# Side chains at a minibinder's interface with a PKD domain-containing protein

The starting design is an 80-residue helical minibinder that lays its first two helices against the strands and loops of its target, a PKD domain-containing protein from Halorubrum. Every structure and effect on binding described here comes from computation, not experiment.

Target sequence: MGFIPTLFTPFTAPVDASQTTQADRYAAEVLAEITQPDSKNVLDGAGTDSFFANESNLDGIPTAEGSEVNVTLVDGNGTVQHTVGPPYQGESTAAATRVVVPESGYVGNHTCTATCRIEVRLW

Starting binder: SPEEEEDYKIFKKAFLKIFDIAEKNGISNDKFANAFIDFANKVPAKKKAEKAAKLAAILEKKEKLSFEELVKIMEKVINQ

Structure prediction before any mutation:
Amino acid sequence: MGFIPTLFTPFTAPVDASQTTQADRYAAEVLAEITQPDSKNVLDGAGTDSFFANESNLDGIPTAEGSEVNVTLVDGNGTVQHTVGPPYQGESTAAATRVVVPESGYVGNHTCTATCRIEVRLW
Amino acid sequence: SPEEEEDYKIFKKAFLKIFDIAEKNGISNDKFANAFIDFANKVPAKKKAEKAAKLAAILEKKEKLSFEELVKIMEKVINQ
């Protein structure tokens, strides 16, 4: 008596849900690098500048092999303040958004005068 | 300026409280970010600290807060 009745495929999450979870986790790791350790979602000016200065900083945060990532800091008017990583070119992407506020000292230019967002795109 | 720095301190304190309340109520980071940025954009620059502080004070009194309620309260505060 040798019968194996199970003929099911393993449950797999939809690709969009898996990528969305990855983008969300990537955004949390980015915030850990660019915000003040004692003030949630308050930008650290030096940490922010350092993170966006070099594309290789993206490699410090794990992603699935073969994934591309772009991280962009955008002000409330939609003006890009910083960007790092390959530009989005119409691909289907997973995205995550975080609100951040500037450290005091972001005064007198188009940077985050009150609010900005971090946009993480992963594809 | 000293006045702008004081207003920013008030705004930041309010932001941190509002964000903490939203997070404790299970409001996703994406939804909160979009709603709060929209709120801040609709408030004139000179009133952002005042309106954020008022929003924080209202939210502090809520035992439970849904995302829909958060948005409605934000709209009410904008229009006051």

Helix 1 mostly follows the target's loops. Its Y8 lies against target P102 and S104, F11 meets target A114 and T115, and F15 rests on target N41, V99 and V101. Binder L16, F19 and E23 gather around target K40.

Helix 2 crosses the strands. Its N29 and D30 sit by target R98, while F32, A33 and I37 share target V99. From helix 3, K48 reaches target A114.

Each step alters the working design, meaning the best binder so far, and only improvements carry forward.

## The P102 loop and the T97–V99 strand

Y8N is predicted to bind more weakly than the starting design. The tyrosine lies on target P102 and S104 and hydrogen-bonds to the P102 backbone, whereas asparagine holds no steady contact. It is probably too short to reach the loop, so Y8 stays.

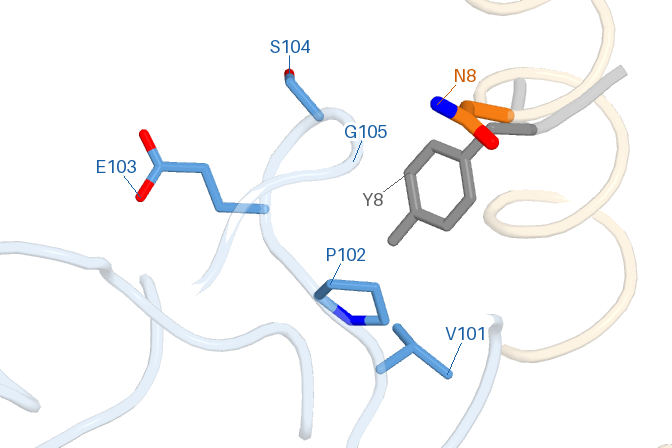
Binder Y8N beside target P102, E103 and S104, with the old side chain gray, the new one orange and target residues blue. The close-ups each come from a single predicted structure, whose polar contacts are dashed; the description keeps to bonds found in a majority of the models.

Checked in silico, N29S looks like a downgrade. Serine still touches target R98, as asparagine does, but elsewhere binder F19 loses contact with target N41. The local contacts do not explain the decline.

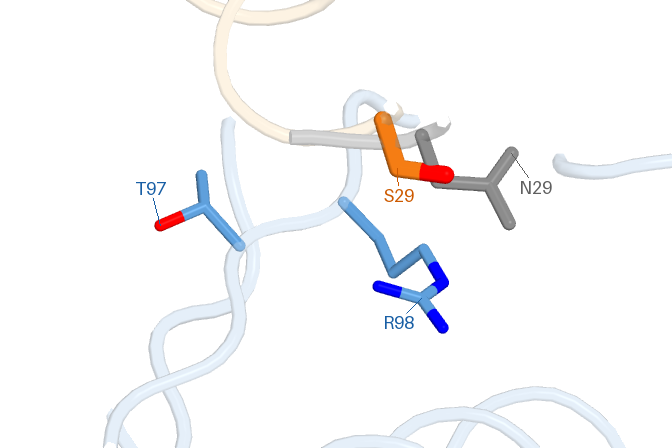
Binder N29S beside target T97 and R98.

With A33Y, the modelled binder falls far short of the working design. Alanine nestles against target T97, R98 and V99, while the tyrosine variant cannot be placed with confidence. A likely reason is that the helix lies too close to the strand to admit a ring.

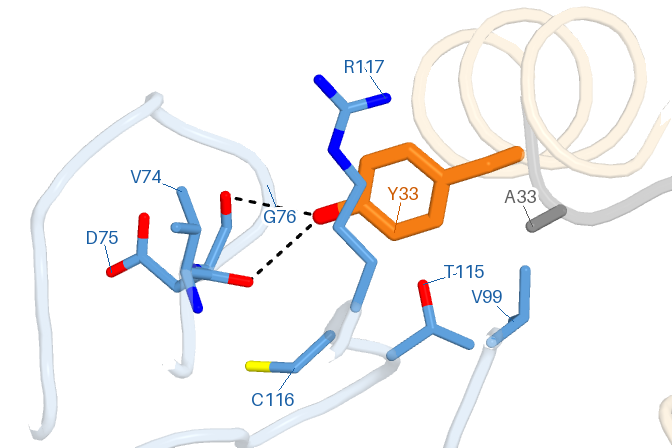
Binder A33Y with target G76, V99, T115 and R117.

## The S39–V42 loop and the face of helix 2

If L16Q is applied, binding is expected to go up. Leucine simply leans on target K40, but glutamine hydrogen-bonds to target S39 and the K40 backbone. An amide seems to suit this polar loop better than a hydrocarbon does. Q16 joins the working design.

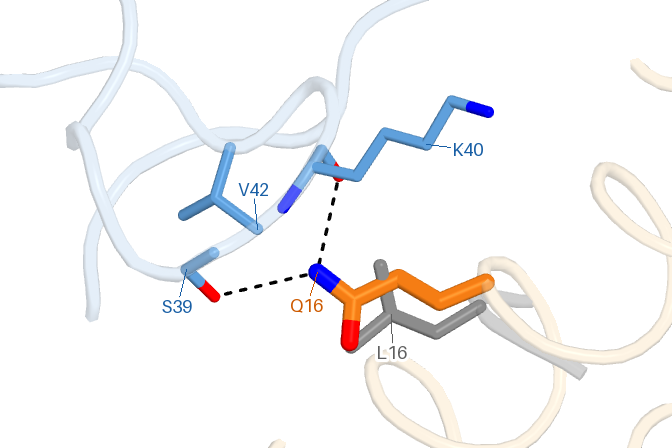
Binder L16Q beside target S39, K40 and V42.

Swap in Y8D and I37A together, and predicted binding ends up far weaker. No reliable pose emerges. The pair removes both the ring on target P102–S104 and the branched chain on target V99 and R117. Lost packing is a plausible cause, though neither change can be singled out.

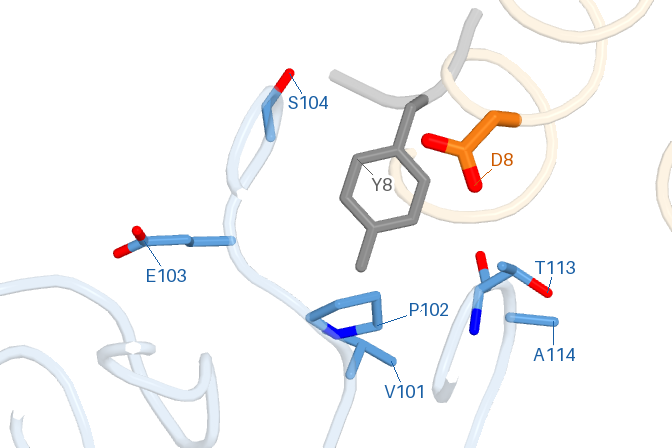
Binder Y8D near target P102, E103 and S104.

In a word, the prediction for A40L is worse. Leucine turns alanine's glancing contact with target T115 into real packing, yet binder Y8 stops resting on target P102, Q16 loses its bond to target S39, and binder N41 no longer lies against target G76. The added bulk may nudge the binder out of position.

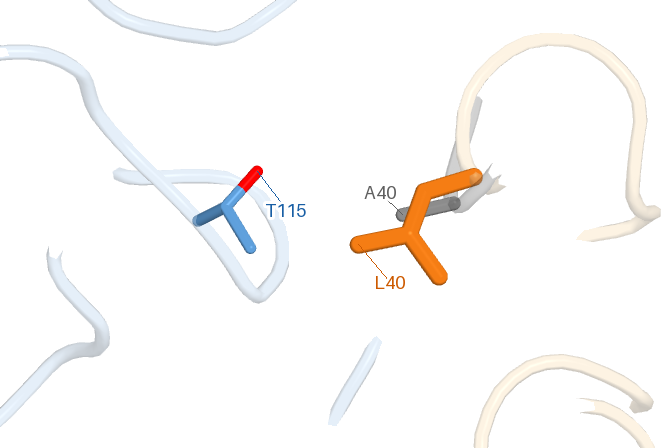
Binder A40L beside target T115.

Against the working design, E23P with D30G is computed to be far weaker. Proline gives up the salt bridge to target K40, and glycine loses the hydrogen bond to the target T97 backbone. Other contacts shift, with both gains and losses. Both new residues also tend to destabilize helices, which could add to the cost.

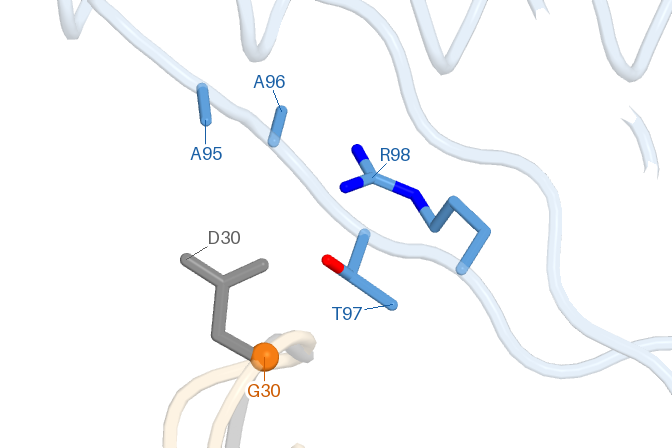
Binder D30G beside target A95, A96, T97 and R98.

On computational inspection, Q16M looks like a step down. Methionine lies against target S39 and V42 but makes neither of glutamine's hydrogen bonds. Leucine and methionine both trail glutamine, suggesting that polar bonding matters more here than hydrophobic contact.

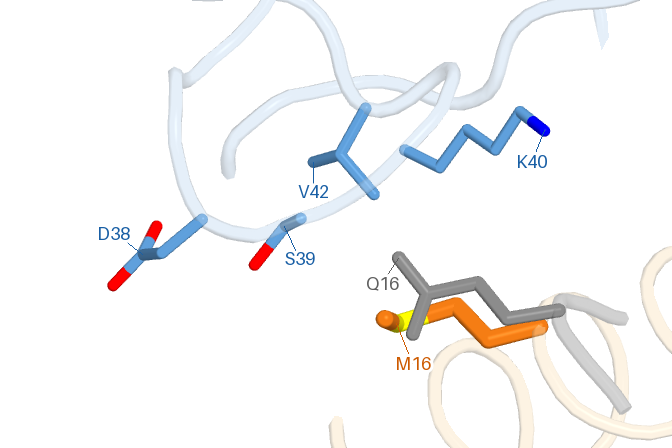
Binder Q16M beside target S39, K40 and V42.

## Around target V99

Carrying F32Y and K48R, the binder is predicted to perform much like the working design. Tyrosine keeps the ring contact with target V99, arginine only grazes target A114 where lysine rested on it, and binder Y8 gains a hydrogen bond to the target S104 backbone. These effects may be small or may cancel. Neither change is kept.

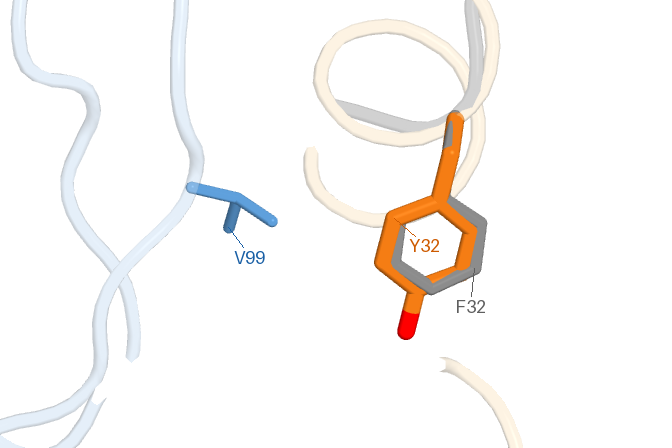
Binder F32Y beside target V99.

If F15Y and E23T are applied, binding is expected to drop sharply. The binder's placement becomes uncertain, so only the old contacts offer clues. F15 sits on target N41, V99 and V101, where an added hydroxyl might be hard to bury, and threonine cannot replace E23's salt bridge to target K40. Either or both could matter.

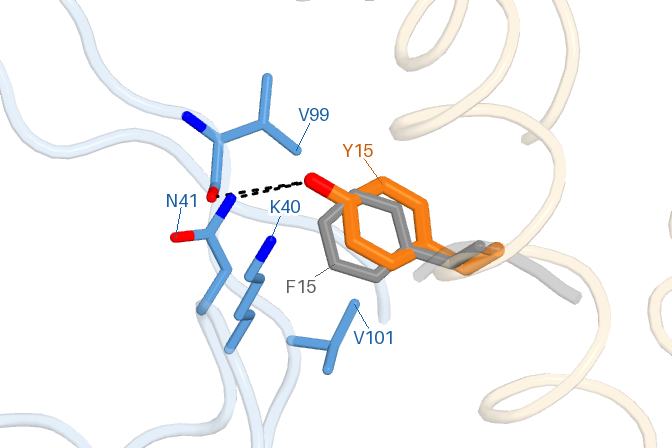
Binder F15Y among target K40, N41, V99 and V101.

Put in E23D and A33D, and the result is a much weaker binder by prediction. Again there is no trustworthy pose. Aspartate shortens the reach toward target K40 at position 23, and at 33 it puts a charge where a methyl group fits against target T97–V99. The latter agrees with a tight site at 33, but the pair cannot establish that.

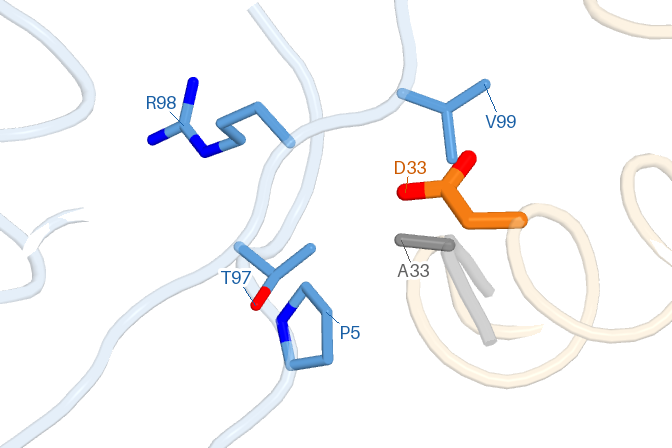
Binder A33D beside target T97, R98 and V99.

For E5N with F36H, the short computed verdict is far worse. Position 5 loses its faint touch on target S104. Histidine only brushes target V99 and T115, whereas phenylalanine sits firmly on T115, and binder Q16 loses its bond to target S39. A smaller, more polar ring may cover this surface poorly, though its effect is not isolated.

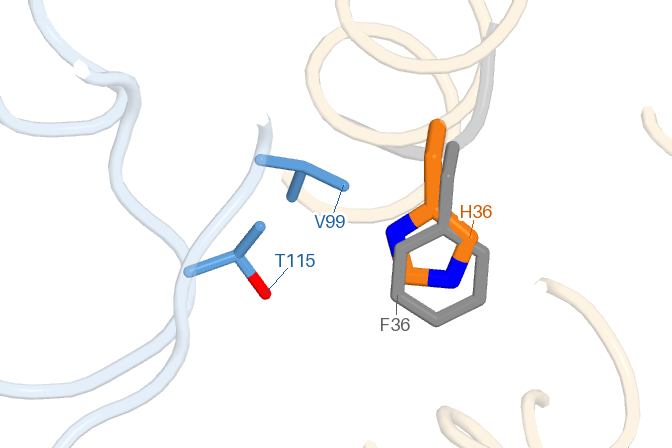
Binder F36H beside target V99 and T115.

## Target R98 and the loop at S104

Compared with the working design, N29D is predicted to bind more strongly. Aspartate keeps asparagine's packing against target R98 and adds a salt bridge to it. The two side chains are nearly the same shape, so the charge is the likely benefit. D29 joins Q16 in the working design.

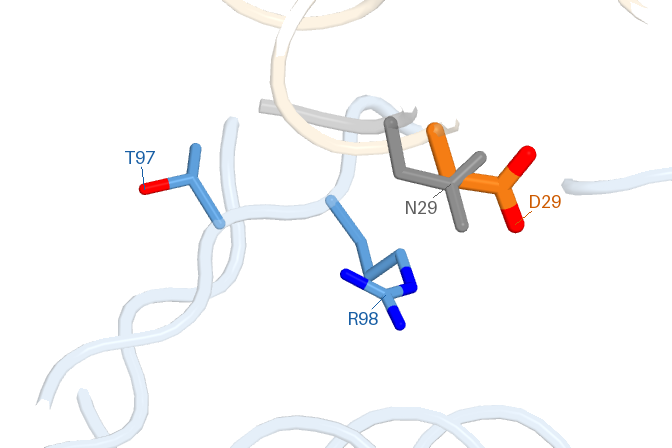
Binder N29D beside target T97 and R98.

Tested in silico, Y8R looks like a downgrade. Tyrosine here covers target P102, E103 and S104 and hydrogen-bonds to the backbones of P102 and S104. Arginine finds no lasting contact, even with acidic E103 nearby. An opposite charge in the neighborhood does not guarantee a salt bridge.

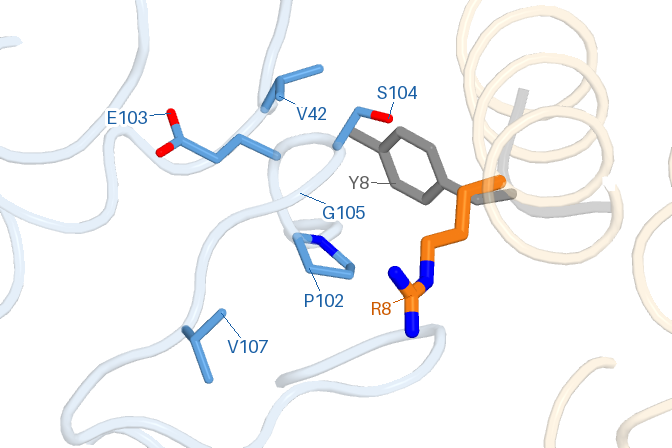
Binder Y8R near target P102, E103 and S104.

With D29E and E60G, the modelled binder performs about as well as the working design. Glutamate preserves both the packing and the salt bridge with target R98, while position 60, on helix 3, has no steady target contact before or after. Either acid appears able to serve at 29, and the working design is unchanged.

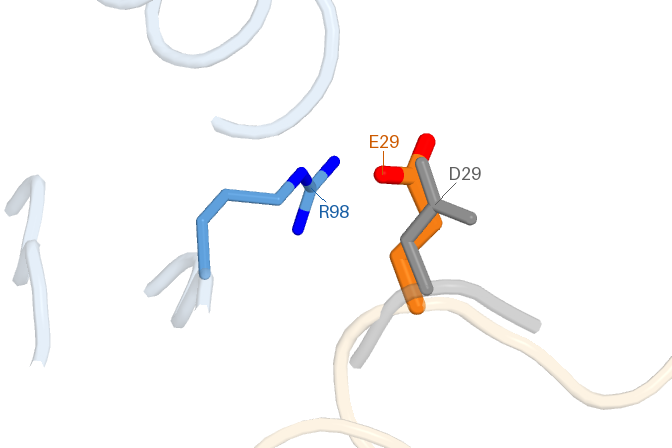
Binder D29E beside target R98.

If E5K and Y8R go in together, predicted binding falls steeply. Binder E5, which now hydrogen-bonds to target S104, becomes a lysine that scarcely reaches it. Arginine trades tyrosine's loop contacts for a light touch on target G105. Since Y8R alone costs less on the same design, E5K probably adds to the harm.

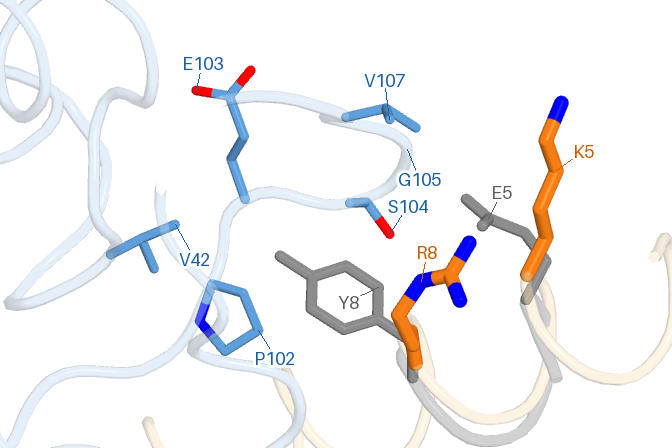
Binder Y8R and E5K near target P102, E103, S104 and G105.

## Target K40 and R117

Swap in F19L and I37T, and the binder ends up with stronger predicted binding. Leucine keeps phenylalanine's contacts with target K40 and N41. Threonine stays on target R117 but leaves V99, and binder F15 gains contact with target V100. The smaller side chains may let the helices settle more comfortably, but the contacts give no clear explanation and neither change earns separate credit. Both are kept.

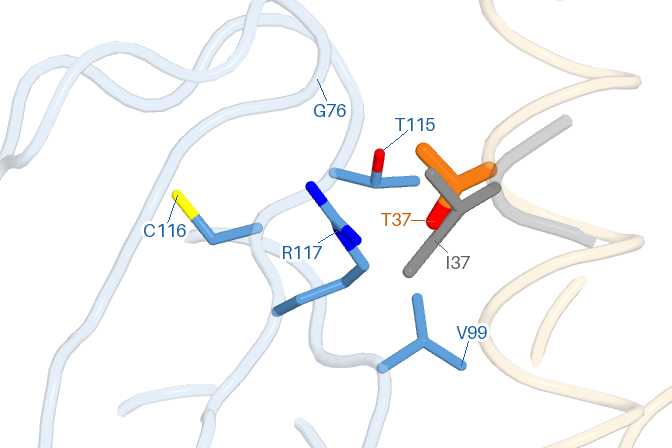
Binder I37T among target G76, V99, T115 and R117.

## What this target wants from a binder

The best design overall carries L16Q, F19L, N29D and I37T. It is predicted to bind far better than the start, with a confidently modelled interface.

Final binder: SPEEEEDYKIFKKAFQKILDIAEKNGISDDKFANAFTDFANKVPAKKKAEKAAKLAAILEKKEKLSFEELVKIMEKVINQ

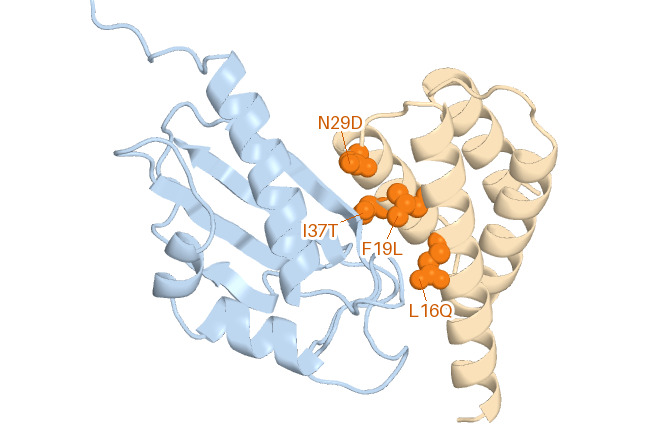
The whole final complex, with the target pale blue, the binder pale orange and side chains that differ from the start as orange spheres.

The predictions favor a hydrophobic center over target V99, V101, A114 and T115, built from binder F11, F15, F32 and F36, with a small alanine at 33 where helix meets strand. Support for the phenylalanines is less direct, because F11 is never changed and the others change only in pairs.

Around that center, they favor side chains matched to their partners: tyrosine at 8 for the target's P102 loop, glutamine at 16 for target S39 and the K40 backbone, and an acid at 29 for target R98. The best design also retains E23 against target K40 and D30 against target T97 and R98, although D30 sits near the like charge of target D24. Leucine at 19 and threonine at 37 are favored as a pair.

The predictions argue against bulk at binder positions 33 and 40, losing the ring at 8, hydrophobic side chains at 16 and serine at 29. The paired steps also suggest caution with added polarity at 15, 33 or 36, lysine at 5, and proline or glycine in the two main contacting helices.